# Fitting a Nanobody to a Glutamate-Rich Protein Surface

How do you grip a surface where charged and greasy side chains alternate? Our target, a prealbumin-like fold domain-containing protein from Bacillaceae, presents strands in which glutamates sit beside valines and isoleucines. A binder must accommodate carboxylates that prefer water, hydrocarbon that prefers burial, and exposed backbone. Every structure and binding effect here is inferred by computation, not observed.

Target: EKVTGQFEIVKVDAEDETKVLSDAEFEVYKDGKKVDTLRTDKTGKVISQKLEPGTYTLKETKAPQGYKLLKEEIEVVVEADKVVEVQIENAKEL

Starting nanobody: QVQLVESGGGLVQAGGSLRLSCAASGSISDIKRMGWYRQAPGKQRELVAAILSGNAIQYADSVKGRFTLSRDNAKNTVYLQMNSLKPEDTAVYYCNVKDSGEYWGQGTQVTVSS

Predicted complex (target, then binder):
């Protein structure tokens, strides 16, 4: 029987982590293959679908309005029976 | 107060490897980010790799697959294993730790010759 876990993205302003950012979009990859697309809600959060434990890659494909697109990819390790919270920052467009 | 001790930089030929380390000591609260930035002459400082909350790891596209960031939680130390080095990787590499404050190391030079 397969065991699953999840991760949750919390998106915040790089200079003020109390300011949450909606409408950031991420593609989720496993072994080079896209397995999901996620979008932060009005609370700045999004939780992944249930996933087999392992390493996943996140790529931001849409920045929140007024913010620079995150160029760096993020590796997240999904653990069995856990929701791993990952706080990710965007810098404002200047 | 947090103190950062960097080591491992130097001169290496293209295709070679280096391993950087950064040990953090002092009064450290919940670490939000710990990792490495770099700055080449005439360029802006850029993220290389960092461990985030939840042990997620962020990599610059230019180093993914070649650099590996790891952490020794018992020693509050991060290591950057840099493989397949290119002349474009030449820069001063800075250790960075963010908790409630933000701290930077003094920098270590990495020079990759062709």
């Amino acid at each position: 029987e397969k065991v699953t876990g999840q991760f949750e993205i919390v998106k915040v302003d790089a200079e003020d982590e109390t300011k949450v950012l909606s409408d950031a979009e991420f593609e989720v990859y496993k072994d080079g293959k896209k397995v999901d697309t996620l979008r932060t809600d009005k609370t700045g959060k999004v939780i992944s679908q249930k996933l087999e434990p392992g390493t996943y890659t996140l790529k931001e494909t849409k920045a929140p309005q007024g913010y620079k697109l995150l160029k760096e990819e993020i590796e997240v390790v999904v653990e069995a029976d856990k929701v791993v919270e990952v706080q990710i920052e965007n810098a404002k467009e200047l | 107060q947090v103190q950062l001790v960097e080591s491992g930089g130097g001169l290496v030929q293209a295709g070679g490897s280096l391993r950087l380390s950064c040990a953090a000591s002092g009064s450290i609260s919940d670490i939000k980010r710990m990792g490495w930035y770099r700055q080449a002459p005439g360029k802006q400082r850029e993220l290389v790799a960092a461990i985030l909350s939840g042990n997620a790891i962020q990599y610059a596209d230019s180093v993914k697959g070649r650099f590996t960031l790891s952490r020794d939680n018992a020693k509050n130390t991060v290591y950057l294993q840099m493989n397949s080095l290119k002349p474009e990787d030449t820069a001063v590499y800075y250790c960075n730790v963010k908790d409630s404050g933000e701290y930077w190391g003094q920098g270590t030079q990495v020079t990759v010759s062709s």

Numbering runs sequentially along each chain, without an antibody scheme. The binder's CDR2 lies along the target's strands, while its Lys32, Arg33, Lys64 and Lys98 form salt bridges to target glutamates. Every swap is in the binder, and each mutant is built on and compared with the best design so far.

## S53D+G54D

In CDR2, Ser53 hydrogen-bonds to the backbone of target Gln87, and Gly54 grazes target Val84 and Glu85. What consequence does S53D+G54D have for binding?

Prediction: Binding becomes much weaker. No reliable pose emerges. Two new carboxylates near target Glu85 may be repelled, though we cannot separate the swaps.

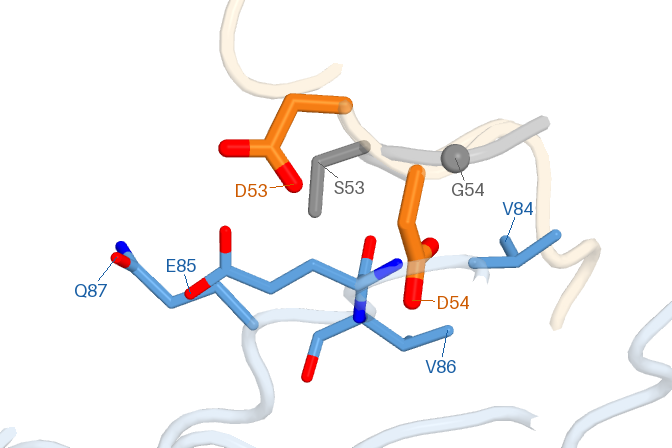
S53D+G54D laid onto the earlier pose near target Val84 to Gln87, with old side chains gray, new ones orange and target residues blue. The close-ups each come from a single predicted structure, whose polar contacts are dashed; the text counts only contacts that most of the models share.

## A56G

Ala56 in CDR2 rests against target Val76 and Val86. A56G: keep or toss?

Prediction: Toss; binding worsens sharply. The model cannot place the binder with confidence. Losing the methyl probably removes a snug hydrophobic contact and loosens the loop.

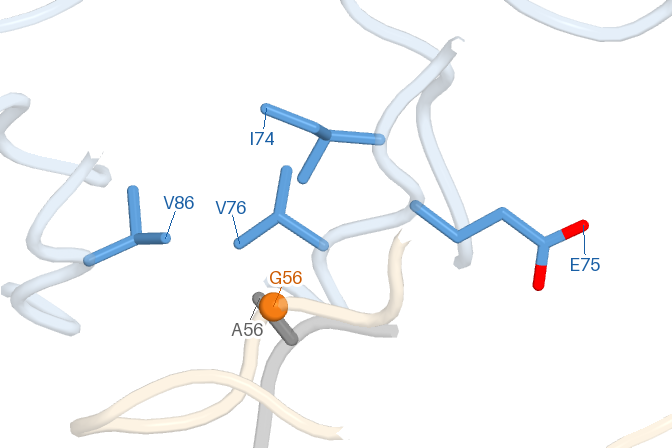
A56G beside target Ile74, Glu75, Val76 and Val86.

## Q58N+K98R

Gln58 in CDR2 lies against target Glu72 and Ile74, while Lys98 in CDR3 forms a salt bridge with target Glu89. Does Q58N+K98R improve complementarity?

Prediction: No, binding worsens greatly. The pose becomes uncertain. Asparagine may be too short, or arginine may fit poorly despite keeping the charge.

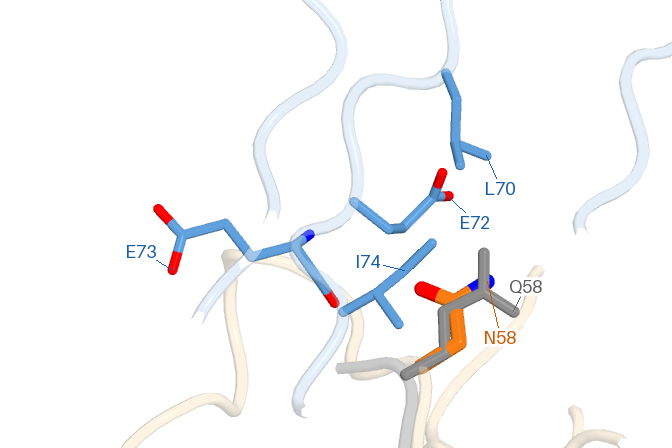
Q58N beside target Leu70, Glu72, Glu73 and Ile74.

## S53N

Ser53 has that hydrogen bond to the backbone of target Gln87. Should S53N be avoided?

Prediction: Yes, binding drops. Asn53 only brushes target Glu85, Val86 and Gln87, and the bond is gone. An amide seems less suited to this spot than a compact hydroxyl.

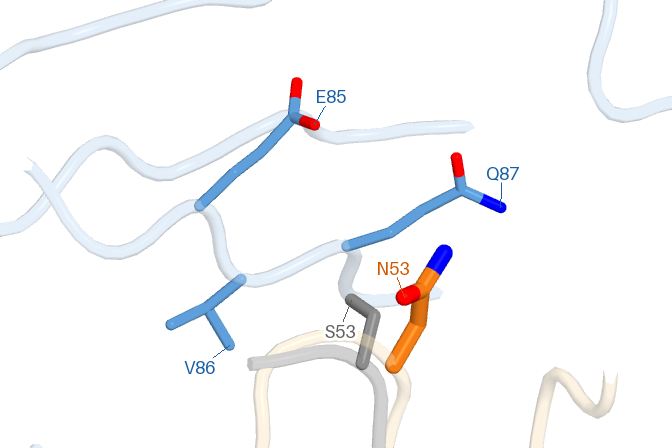
S53N beside target Glu85, Val86 and Gln87.

## Y59F

Tyr59 in CDR2 pairs its backbone with that of target Glu73 and leans on target Glu75. Is Y59F likely to strengthen binding?

Prediction: Yes, likely, and we carry it forward. Phe59 keeps the backbone bond but leaves Glu75, and binder Lys64 stops packing against Glu73. These losses do not explain the gain.

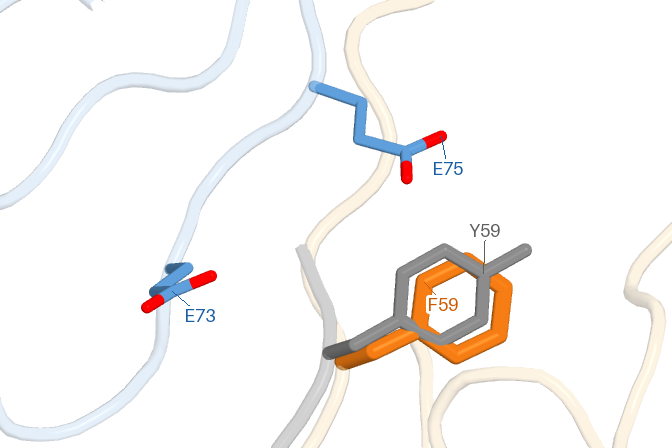
Y59F beside target Glu73 and Glu75.

## L52Y+K98N

Leu52 in CDR2 covers target Ile74. Lys98 now bonds to the backbone of target Ala14 as well as pairing with Glu89. How does L52Y+K98N affect recognition?

Prediction: Recognition suffers badly. No dependable pose is found. Tyrosine may crowd Ile74, and asparagine cannot form a salt bridge; either could be responsible.

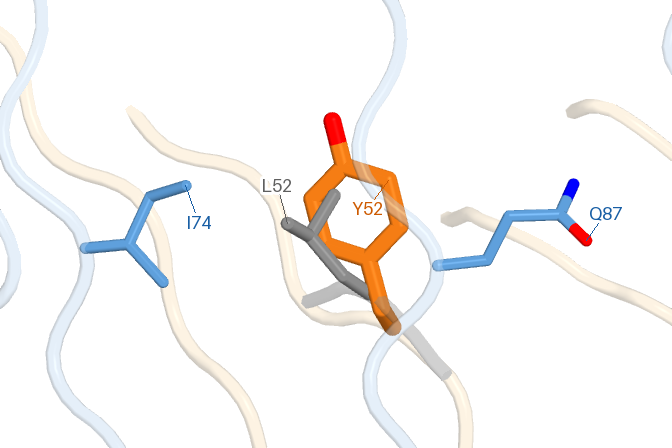
L52Y laid onto the earlier pose near target Ile74 and Gln87.

## I57H+K98Y

Ile57 in CDR2 shares a backbone hydrogen bond with target Glu75, and Lys98 holds target Ala14 and Glu89. What does I57H+K98Y do to binding?

Prediction: Binding becomes far weaker. The binder docks differently, with His57 pairing backbones with target Gln87 and Tyr98 lying against target Glu75. Losing the lysine's charge may help unseat the original pose, but neither swap is isolated.

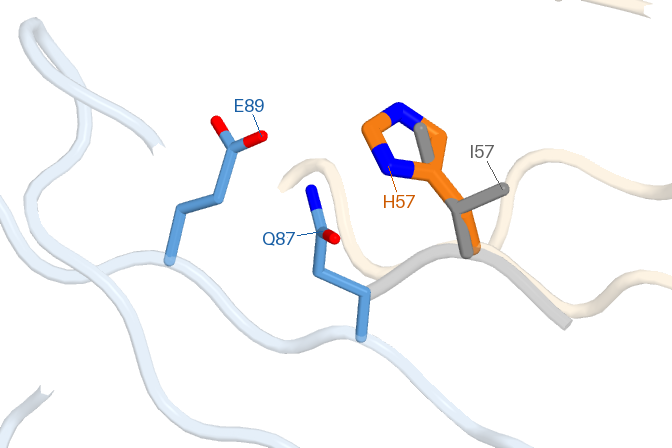
I57H near target Gln87 and Glu89, with the old binder laid onto the new pose.

## Q58M+F59V

Gln58 touches target Glu72 and Ile74, and Phe59 bonds through its backbone to target Glu73. Q58M+F59V: keep or toss?

Prediction: Keep; binding improves, making this the best design so far. Met58 retains both contacts and adds target Leu70, while Val59 preserves the backbone bond. A flexible, nonpolar chain plausibly suits Leu70 and Ile74, although the credit belongs to the pair.

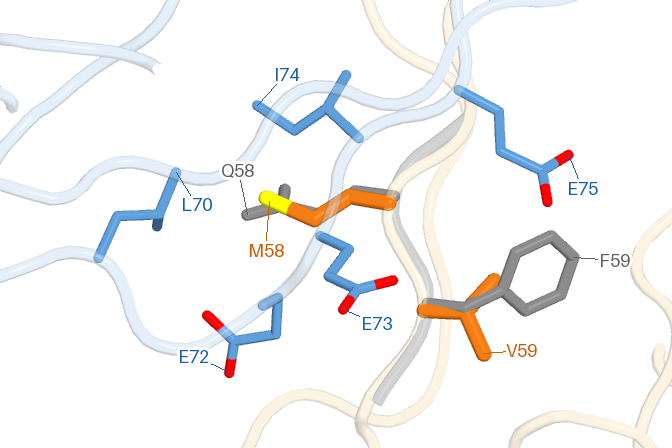
Q58M+F59V beside target Leu70 and Glu72 to Glu75.

## K98P

Lys98 still engages the target's Ala14 backbone and Glu89 carboxylate. Does K98P improve complementarity?

Prediction: No, binding worsens. Pro98 makes no lasting contact with the target. Proline has neither the reach nor the charge of lysine, which probably accounts for the loss.

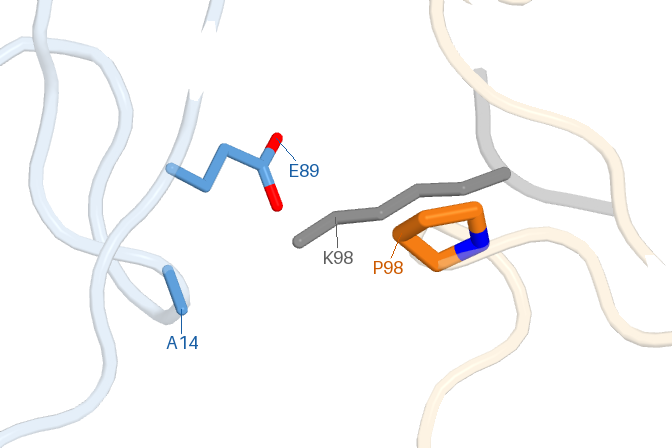
K98P beside target Ala14 and Glu89.

## I57N

Ile57 meets target Glu75 backbone to backbone. Should I57N be avoided?

Prediction: Yes, binding drops. The backbone bond survives, and binder Asn55 even gains a hydrogen bond to target Glu79, so the contacts offer no explanation. Perhaps asparagine supports a strand conformation less well than isoleucine.

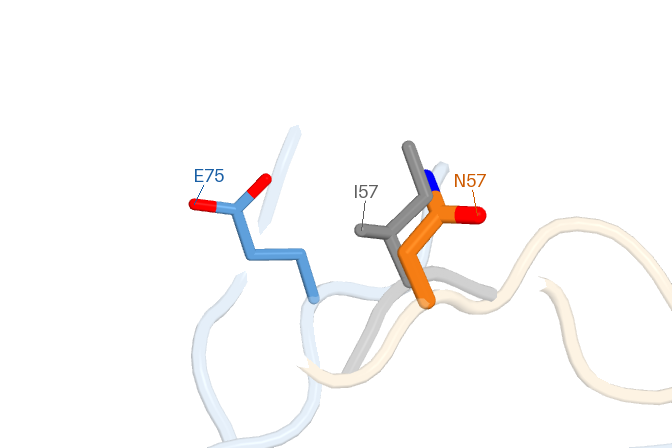
I57N beside target Glu75.

## S53T

Ser53 makes its single hydrogen bond to the backbone of target Gln87. Is S53T likely to strengthen binding?

Prediction: Yes, likely, and it joins the best design so far. Thr53 bonds to the backbone of both target Glu85 and Gln87. The added methyl may hold the hydroxyl in a favorable orientation.

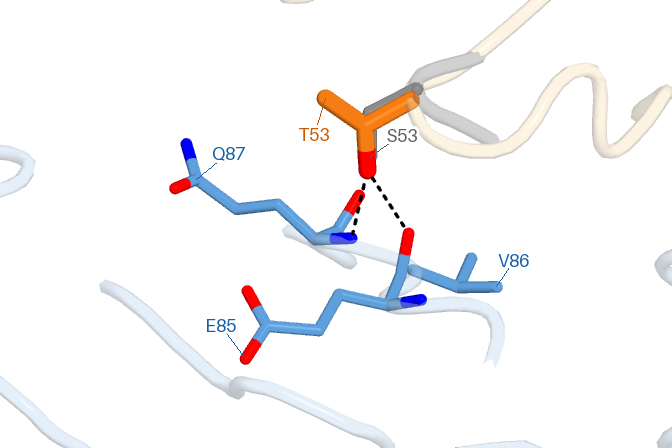
S53T beside target Glu85, Val86 and Gln87.

## T53V+V59G

Thr53 makes those two hydrogen bonds, while Val59 now only skims target Glu72 and Glu73. What happens to recognition with T53V+V59G?

Prediction: Recognition suffers. Val53 rests on target Gln87 without either bond, and Gly59 pairs with the Glu73 backbone. Valine has threonine's shape but no hydroxyl, a plausible cause, though glycine's flexibility could also contribute.

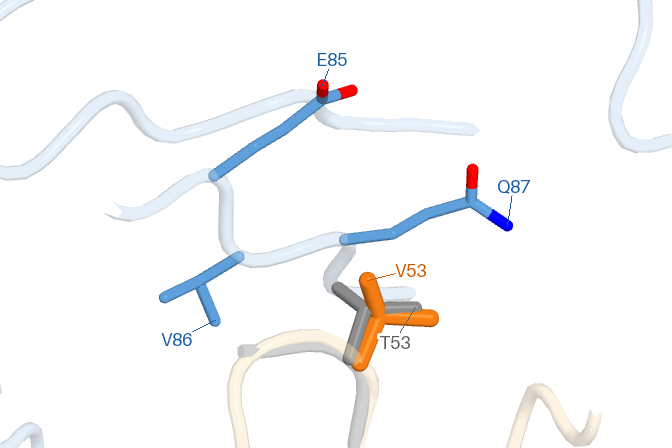
T53V beside target Glu85, Val86 and Gln87.

## D30G

Asp30 in CDR1 has no persistent target contact. What consequence does D30G have for binding?

Prediction: Essentially none, so Asp30 stays. Gly30 also makes no regular contact. Even against an acidic target, removing a negative charge seems to matter little this far away.

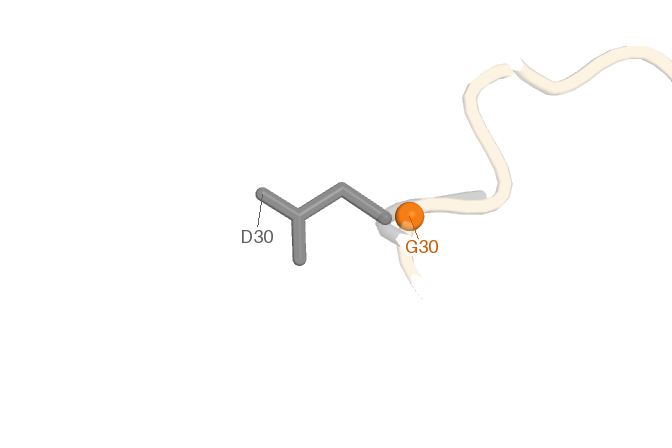
D30G, with no target residue close enough to be drawn.

## M58F

Met58 spans target Leu70, Glu72 and Ile74. M58F: keep or toss?

Prediction: Toss; binding worsens markedly. Phe58 touches only Glu72, and the binder's framework Leu47 loses its own contact with that residue. A rigid ring apparently cannot follow the surface as methionine does.

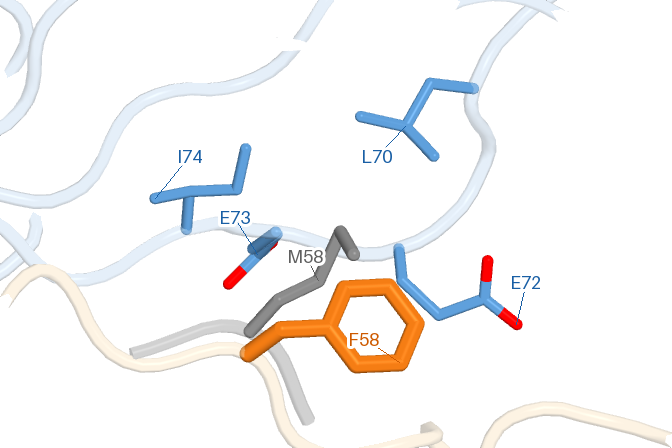
M58F beside target Leu70, Glu72, Glu73 and Ile74.

## L52Y

Leu52 sits against target Ile74. Does L52Y, on its own, improve complementarity?

Prediction: No, binding worsens severely. Again there is no trustworthy pose, this time with Lys98 intact. The tyrosine alone is enough, probably because its ring is too large for the space.

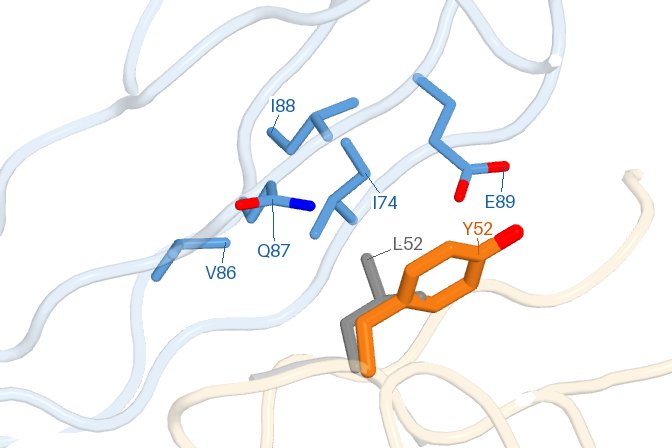
L52Y beside target Ile74 and Val86 to Glu89.

## A56T

Ala56 now nestles against target Val86. Should A56T be avoided?

Prediction: Yes, binding drops steeply. Thr56 touches target Val76 as well as Val86, and binder Lys64 packs against target Glu73 again, but binder Leu52 loses target Ile74. The extra bulk may wedge the surfaces apart. With glycine also disfavored, this space looks sized for a methyl.

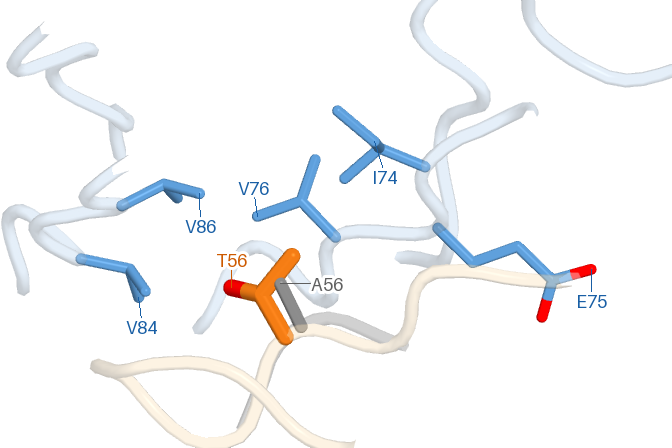
A56T beside target Ile74, Glu75, Val76, Val84 and Val86.

## T53N

Thr53 bridges the backbone of target Glu85 and Gln87. Is T53N likely to strengthen binding?

Prediction: No, it probably weakens it greatly. Asn53 bonds to and lies against Gln87, but the Glu85 bond disappears, and binder Leu52 comes off target Ile74. The larger amide may shift the loop; it has now fared worse than both serine and threonine.

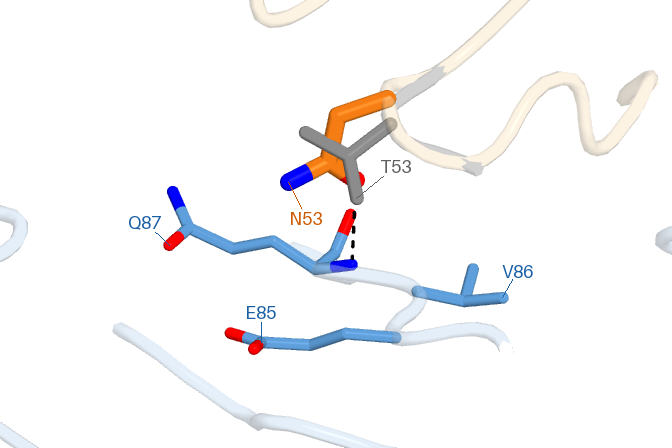
T53N beside target Glu85, Val86 and Gln87.

## L52N

Leu52 presses its hydrocarbon against target Ile74. How does L52N affect recognition?

Prediction: Recognition suffers heavily. Asn52 leaves Ile74 and makes only glancing contact with target Gln87. Asparagine is near leucine in size but polar, so together with tyrosine it suggests that both size and hydrophobicity matter here.

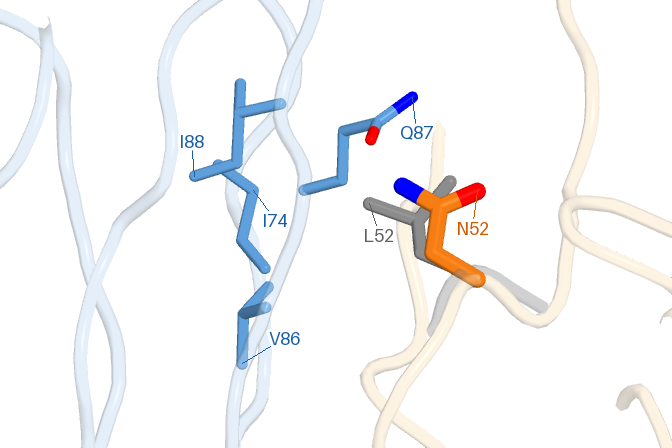
L52N beside target Ile74, Val86, Gln87 and Ile88.

## I57F+V59P

Ile57 pairs with the backbone of target Glu75, and Val59 lightly touches target Glu72 and Glu73. What does I57F+V59P do to binding?

Prediction: Binding becomes stronger, and we keep both swaps. Phe57 preserves the backbone bond and also packs against Glu75, while Pro59 remains at the margin. The ring may cover the glutamate's methylenes and proline may stiffen the chain, but we cannot divide the credit.

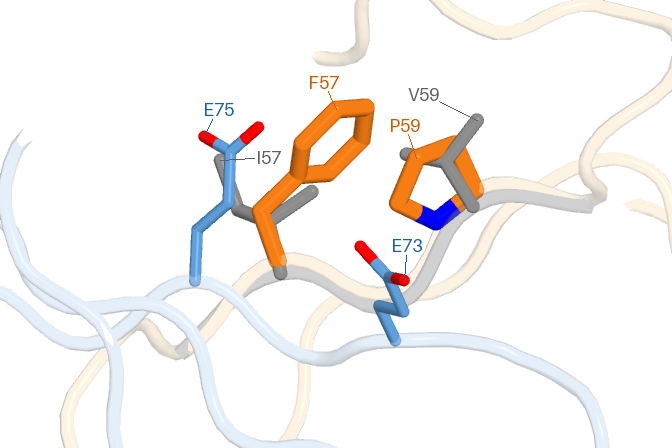
I57F+V59P beside target Glu73 and Glu75.

## What does this target want?

The best design overall carries S53T+I57F+Q58M+Y59P. It has a confidently modelled interface and is predicted to bind far better than the starting nanobody.

Final nanobody: QVQLVESGGGLVQAGGSLRLSCAASGSISDIKRMGWYRQAPGKQRELVAAILTGNAFMPADSVKGRFTLSRDNAKNTVYLQMNSLKPEDTAVYYCNVKDSGEYWGQGTQVTVSS

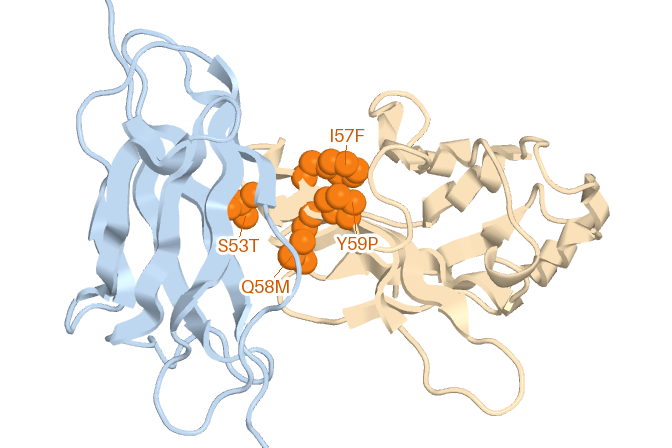
The whole final complex, with the target pale blue, the binder pale orange and side chains that differ from the start as orange spheres.

The predictions favor a closely fitted CDR2. Binder position 52 wants a medium-sized aliphatic side chain, leucine, against target Ile74, and position 56 wants alanine's lone methyl against Val86. Position 53 prefers a small hydroxyl, with threonine reaching the backbone of both Glu85 and Gln87.

Binder position 57 pairs with the Glu75 backbone and does best with a hydrophobic side chain. Flexible methionine at 58 spans target Leu70, Glu72 and Ile74. Position 59 appears more permissive, accepting phenylalanine and, alongside other swaps, valine or proline.

Around this core, the favored design keeps positive charge: binder Arg33 and Lys98 pair with target Glu89, and Lys64 with Glu73. Of these, only Lys98 is probed, and removing it costs predicted binding.

The predictions argue against tyrosine at 52, phenylalanine at 58, asparagine at 52, 53 or 57, shrinking or enlarging Ala56, and paired aspartates at 53 and 54. Be wary, too, of any new contact that comes at the expense of the fit around target Ile74.